The target is a DUF6894 domain-containing protein from Sphingomonadaceae.

Target sequence: MPRFFFHVHNGHGETHDDEGLDLPGQSHARSVAIDSIRSILAEEARHGLIDLQGHIDITEGADVLFTIAFTEAFELKLPVGSNA

Starting nanobody, numbered sequentially along the chain: QVQLQESGGGLVQAGGSLRLSCAASGSNYTFVAMGWYRQAPGKEREFVAGIFATRDPFYADSVKGRFTISRDNAKNTVYLQMNSLKPEDTAVYYCAVRAFSFLPRGVSPFDPSNYWGQGTQVTVSS

Here is the predicted structure of the unmutated complex.
Amino acid sequence: MPRFFFHVHNGHGETHDDEGLDLPGQSHARSVAIDSIRSILAEEARHGLIDLQGHIDITEGADVLFTIAFTEAFELKLPVGSNA
Amino acid sequence: QVQLQESGGGLVQAGGSLRLSCAASGSNYTFVAMGWYRQAPGKEREFVAGIFATRDPFYADSVKGRFTISRDNAKNTVYLQMNSLKPEDTAVYYCAVRAFSFLPRGVSPFDPSNYWGQGTQVTVSS
């Protein structure tokens, strides 16, 4: 079973994933990344911060397989008439 | 500071059922993913089933249709219902959780860590 690593970049620094997680495939790794972003930002939102700057790099070994931007984890709906 | 309490293992005949439980505890943690791995004698530890905080499950091919994973987010507890058990399911089953800590002020809240239970024996007799 492949092991995927989730390195978090929040625009101010990197948190390196030294342990990784064994998952059946890349679609599962994508789901873990999305859930991780949502969990991180939900906690920040409790303290009054919504900061979508950042991404998670998903690696297997040394290779970056794909990247998930924090903005990809959410569907934003803004009040009608606030955007032109 | 995450503690995992596993239960529900034991001896069962082939075709029978068991339900495993794992309760995760720890102040200042968010549990992103919870799941089960197993290790049979002489084999490497293998993934069995996992579940996200959204309660979206995923399974190894060898257990699909026979095992059902679920979680209770209020109790931070993950369950594995194992039906139609086979002798090849005999293993030590390990609870695993992936968590983020809410660190003291001024430290990043993005420090992911995996936590493992001590394991519970499941034995399926023919």

Every structure and binding outcome here is computed, and none has been measured.

## Trial 1

The triple mutation R98S/F110V/D111M, in the nanobody's CDR3 loop, is predicted to impair binding. In the starting design, our first template, Arg98 forms a salt bridge with target Asp17, Phe110 lies against target Ile40 and Glu44, and Asp111 only grazes target Thr15. The variant cannot be placed reliably. Losing the charge pair or the large ring could explain this, but their effects cannot be separated.

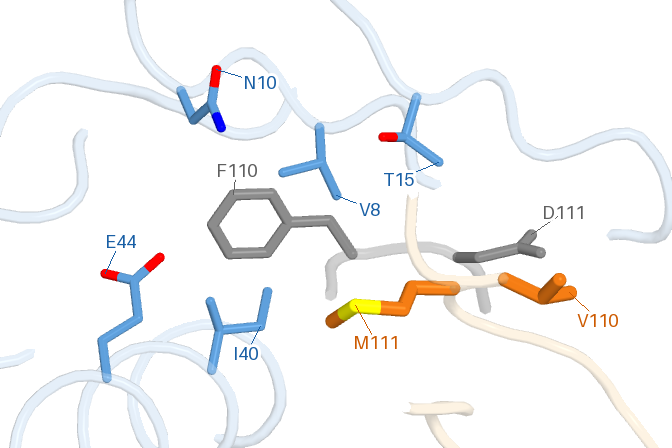
F110V/D111M laid onto the template's pose, with old side chains gray, new ones orange, and target residues including Thr15, Ile40 and Glu44 blue. In every panel, a dashed line is a polar contact in that particular model; the text follows the consensus of the predictions, so the two can differ.

## Trial 2

F52V, in CDR2, leaves predicted affinity about level. Phe52 rests on Ser31 and Val32 of a target helix, whereas the smaller valine keeps only Val32. The pose shifts, and the binder's Phe100 loses target Ile40. The ring appears dispensable, but valine offers no advantage, so the template stays.

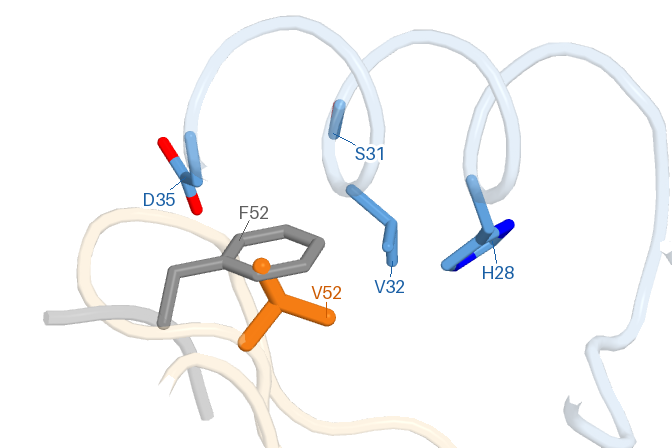
F52V beside target His28, Ser31, Val32 and Asp35.

## Trial 3

V32L/A53L ranks about the same as the template and is set aside. In CDR1, Leu32 covers target Asp35 and Ser36 just as valine does. In CDR2, Leu53 turns a marginal contact with target Asp35 into packing and a backbone hydrogen bond, while the binder's Arg98 picks up target Phe6. The extra contacts bring no clear predicted benefit.

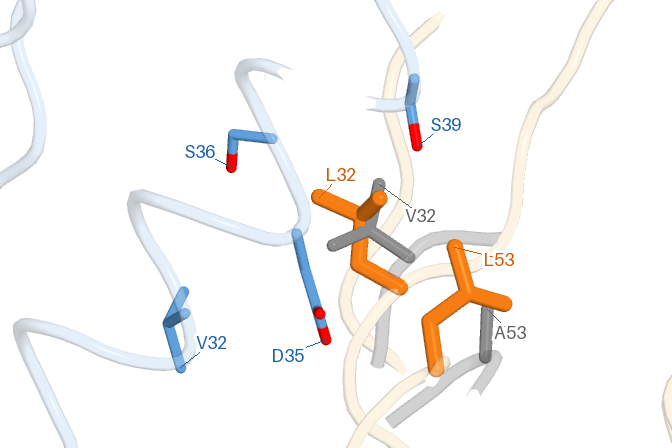
V32L/A53L near target Val32, Asp35, Ser36 and Ser39.

## Trial 4

With R98N/F110D, predicted affinity falls, and the model finds no dependable pose. Neutral asparagine cannot replace the binder's salt bridge to target Asp17. Aspartate, meanwhile, puts a negative charge where Phe110 meets the target's hydrophobic Ile40 and acidic Glu44. Either change could plausibly be costly.

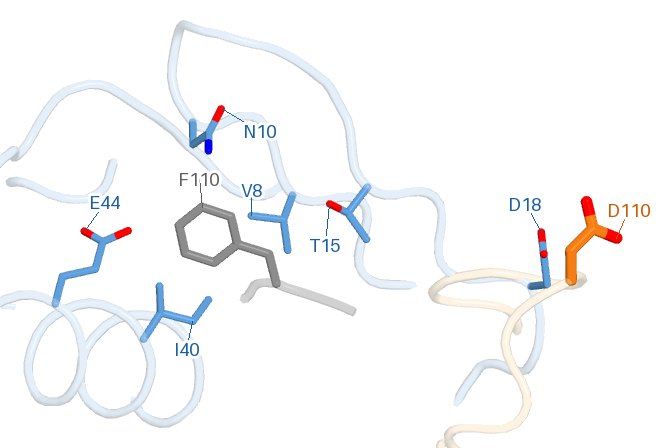
F110D laid onto the template's pose, near target Val8, Thr15, Ile40 and Glu44.

## Trial 5

F58Q/R98T comes out behind in the prediction. The CDR2 ring of Phe58 spans target Leu23, Pro24 and His28, a patch that should suit a flat hydrophobic group better than polar glutamine. Thr98 again removes the binder's positive charge opposite target Asp17. The pose becomes uncertain even with Phe110 intact, which casts suspicion on position 98 without clearing position 58.

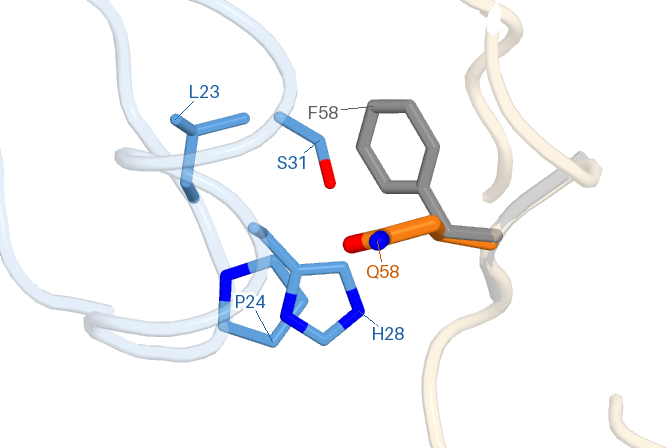
F58Q laid onto the template's pose, facing target Leu23, Pro24, His28 and Ser31.

## Trial 6

F52L brings a large predicted gain and becomes the template. Like valine in trial 2, Leu52 keeps target Val32 and gives up Ser31. Elsewhere, the binder's framework Tyr37 gains a hydrogen bond to target Asp22, and its Asn114 settles against target Glu19.

This single mutation earns the credit, although its own contacts do not explain the size of the gain. Leucine reaches farther than valine and is more flexible than a ring, so it may let the whole binder seat better.

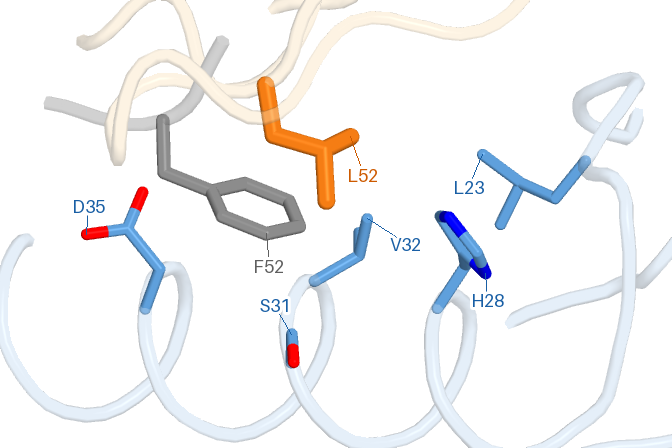
F52L among target Leu23, His28, Ser31, Val32 and Asp35.

## Trial 7

V32Y/R98N ranks far lower than the new template and yields no trustworthy pose. Arg98 now pairs with target Asp17, hydrogen-bonds to the target's Gly20 backbone and lies along its Leu21, a combination that short, neutral asparagine is unlikely to reproduce. The binder's Val32 only brushes the target helix, where a bulky tyrosine may not fit.

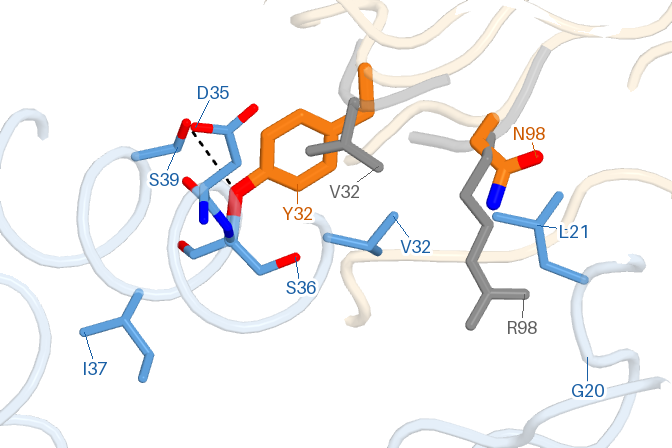
V32Y/R98N with target Gly20, Leu21, Val32, Asp35 and Ser36.

## Trial 8

Y59H makes little difference to predicted binding and is not kept. In CDR2, Tyr59 scarcely reaches target Met1, and histidine makes no lasting contact. Unlike its neighbor Phe58, this position seems peripheral.

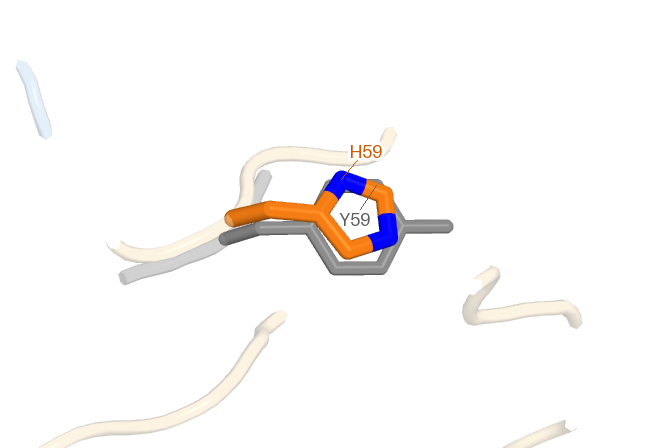
Y59H, with no target residue close enough to be drawn.

## Trial 9

Predicted affinity rises with L103S/P112I, and both CDR3 mutations are carried forward. Position 103 has no persistent target contact as either leucine or serine. Pro112 sits against target Asp17, whereas Ile112 meets target Thr15, which the binder's Pro109 releases. Isoleucine may fill this spot better, or replacing proline may free the loop, but a contribution from Ser103 remains possible.

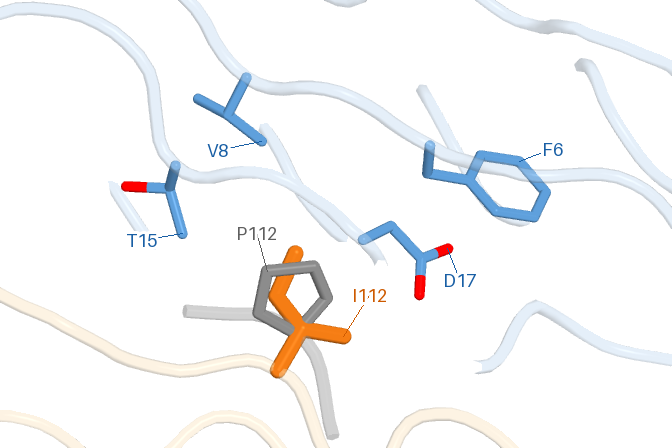
P112I beside target Phe6, Val8, Thr15 and Asp17.

## Trial 10

A33G/G106L is a predicted loss. Glycine removes the CDR1 methyl group that touches target Leu21. In CDR3, position 106 trades a glancing contact with target His47 for a backbone hydrogen bond to target His12.

The pose shifts, bringing the binder's Phe47 onto target Pro24 and its Leu52 onto target Ser31. However, Arg98 loses its bond to target Gly20, Phe110 leaves target Ile40, and Tyr37 bonds to the backbone of target Asp22 in place of the side chain. The losses apparently outweigh the additions.

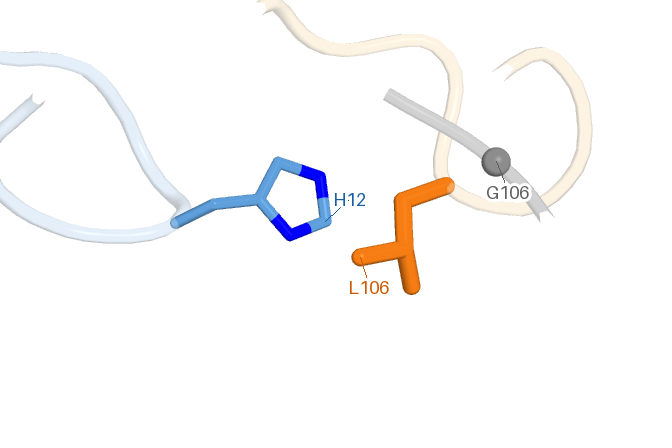
G106L near target His12, with the old binder laid onto the new pose.

## Trial 11

G106V/I112T also ranks lower. Neither new residue holds a steady target contact, so Ile112's packing on target Thr15 disappears. The binder's Ser108 gains a hydrogen bond to that threonine and its Leu52 reaches target His28, evidently without compensating. Threonine may be too small and polar at 112, or valine may restrict a turn that glycine allows.

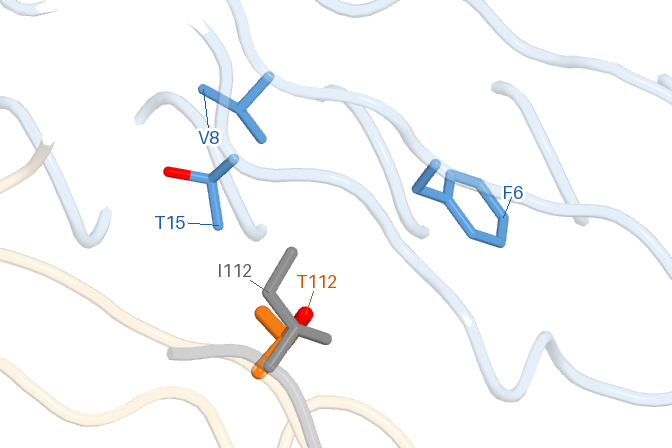
I112T near target Phe6, Val8 and Thr15.

## Trial 12

F100L/S108T, in CDR3, is predicted to improve binding and becomes the template. Leu100 retains target Ser36 but loses the ring's contact with Ile40. Thr108, one methyl group larger than serine, now rests against target His12 where there was only a slight touch. Firmer packing there is a plausible reason, though leucine may also fit the helix more comfortably.

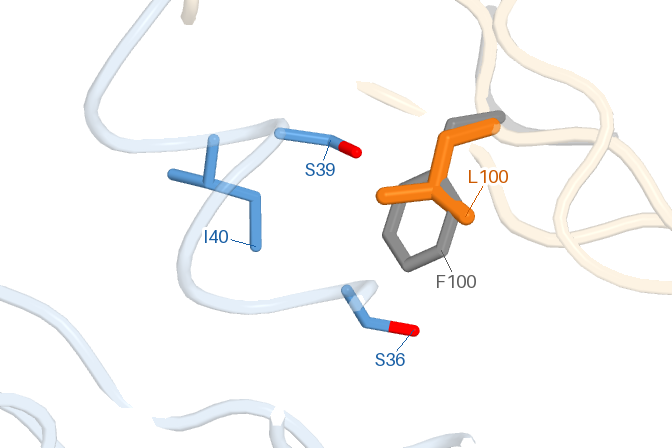
F100L against target Ser36, Ser39 and Ile40.

## Trial 13

V32L/A53L/R98K comes out ahead in the prediction, and all three are kept. The binder's Leu32 firms up weak contacts with target Val32, Asp35 and Ser36, and Leu53 does likewise with Asp35. Lys98 preserves arginine's interactions with target Asp17, Gly20 and Leu21, suggesting that a long, positive side chain is what matters there. The binder's Ile112 moves from target Thr15 to Asp17.

The two leucines made no predicted difference in trial 3, but the template has since changed, so lysine cannot be credited alone.

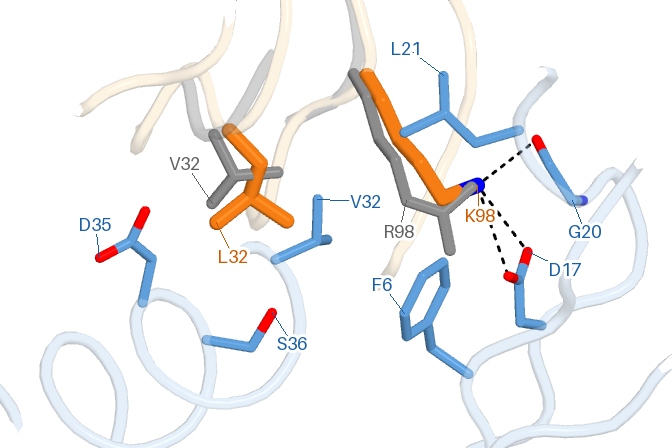
R98K and V32L with target Asp17, Gly20, Leu21, Val32, Asp35 and Ser36.

## Trial 14

Predicted binding holds steady with F58Y/I112L, and the template stands. Tyr58 keeps target Met1, Leu23 and Pro24 but loses His28. Leu112 adds target Phe6 to its Asp17 contact, while the binder's Leu32 slips off target Val32. These conservative swaps seem to trade one contact for another.

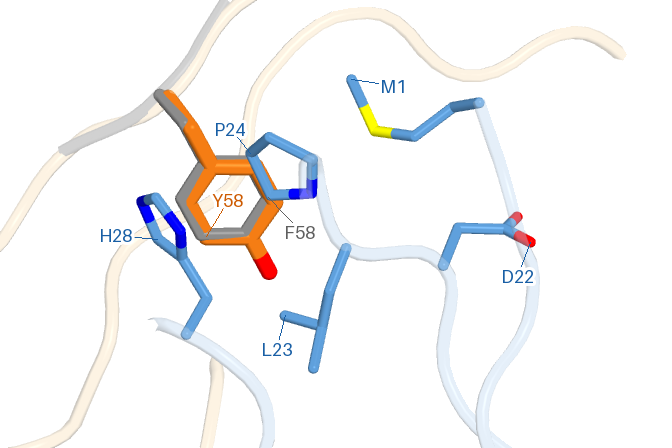
F58Y beside target Met1, Leu23, Pro24 and His28.

## Trial 15

G106T/T108R ranks alongside the template and is not adopted. Thr106 loses glycine's faint contact with target His47, and Arg108 leaves target His12 to skim Glu14 and Thr15 without forming a salt bridge. The binder's Val107 also lets go of target Glu43 and Glu44. The contacts do not explain why these losses are tolerated.

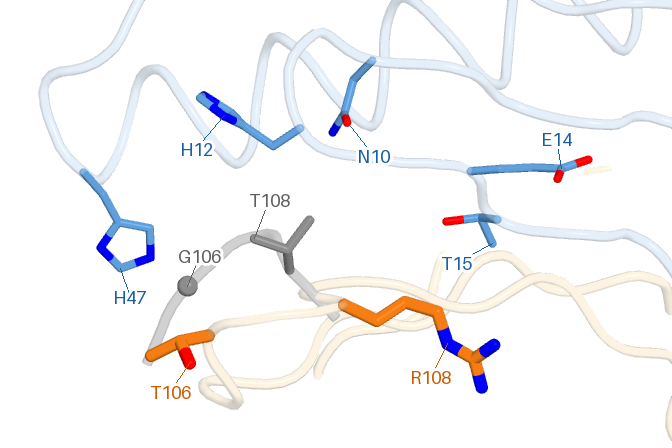
G106T/T108R near target His12, Glu14, Thr15 and His47.

## Trial 16

V107D/P109S gives a predicted gain and becomes the template. Val107 lies against target Glu43 and Glu44, whereas Asp107 makes a backbone hydrogen bond to target His12. Ser109 lightly touches that histidine, where proline had no steady contact. Between them, the binder's Thr108 exchanges packing on His12 for backbone and side-chain hydrogen bonds to it, and also meets target Glu44. Removing proline and moving away from the glutamates may together let CDR3 adopt a better shape.

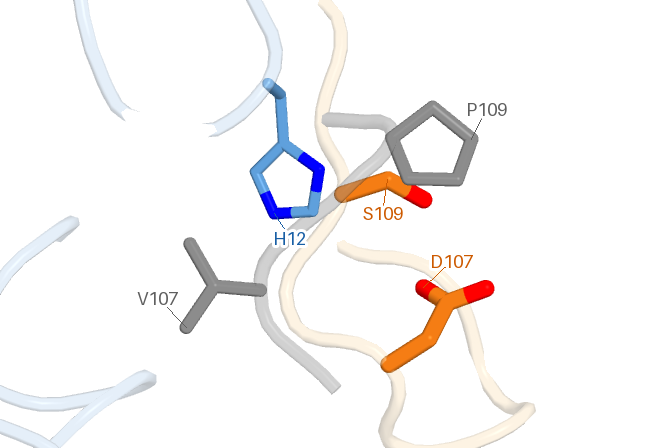
V107D/P109S near target His12, with the old binder laid onto the new pose.

## Trial 17

With L100N/S113F, predicted affinity falls. Asn100 stays on target Ser36 and adds hydrogen bonds to it and to Ser39. Phe113, like serine, hardly reaches target Glu19, and the binder's Thr108 loses its packing on target His47. The new bonds may not repay the cost of stripping water from asparagine, or the largely unused ring may disturb CDR3.

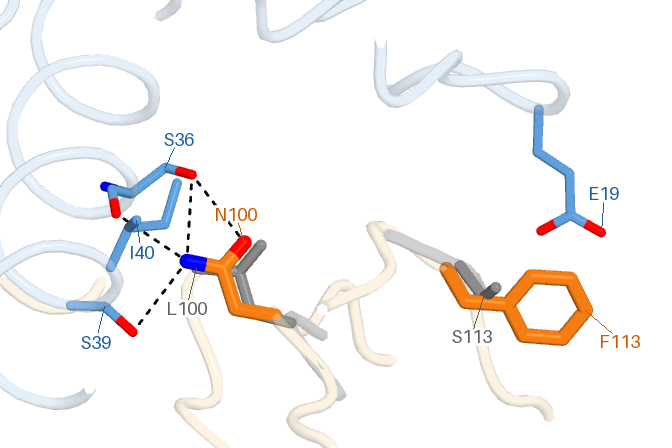
L100N/S113F with target Glu19, Ser36, Ser39 and Ile40.

## The final design

The best design is the template from trial 16, which carries V32L/F52L/A53L/R98K/F100L/L103S/V107D/S108T/P109S/P112I. It ranks far higher than the start, with a confidently predicted interface.

Final sequence: QVQLQESGGGLVQAGGSLRLSCAASGSNYTFLAMGWYRQAPGKEREFVAGILLTRDPFYADSVKGRFTISRDNAKNTVYLQMNSLKPEDTAVYYCAVKALSFSPRGDTSFDISNYWGQGTQVTVSS

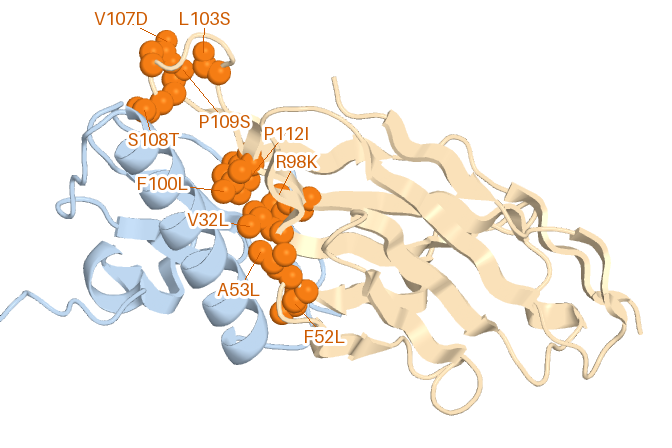
The final complex, with the target pale blue, the binder pale orange and side chains that differ from the start as orange spheres.

## What this target wants

The predictions favor lysine or arginine at binder position 98, opposite target Asp17. Every neutral replacement ranks lower and loses a reliable pose, though each comes with other mutations.

Along the target helix from His28 to Glu43, they favor hydrophobic side chains, mostly of moderate size. Leucine at binder position 52 has the clearest support, with leucines at 32, 53 and 100 and the original Phe102 completing the surface. The favored designs also keep an aromatic ring at 58 for target Leu23 and Pro24, Phe110 for target Ile40, and isoleucine or leucine at 112 near target Asp17.

Hydrogen bonds secure the target's loops in the model: binder Asp107 and Thr108 to His12, Asn114 to Glu19 and Gly20, and Tyr37 to Asp22.

On the evidence of combined mutations, the predictions argue against losing the charge at binder position 98, shrinking Phe110 or Ala33, making 58, 100 or 112 small or polar, and placing tyrosine at 32 or a branched hydrophobic residue at 106.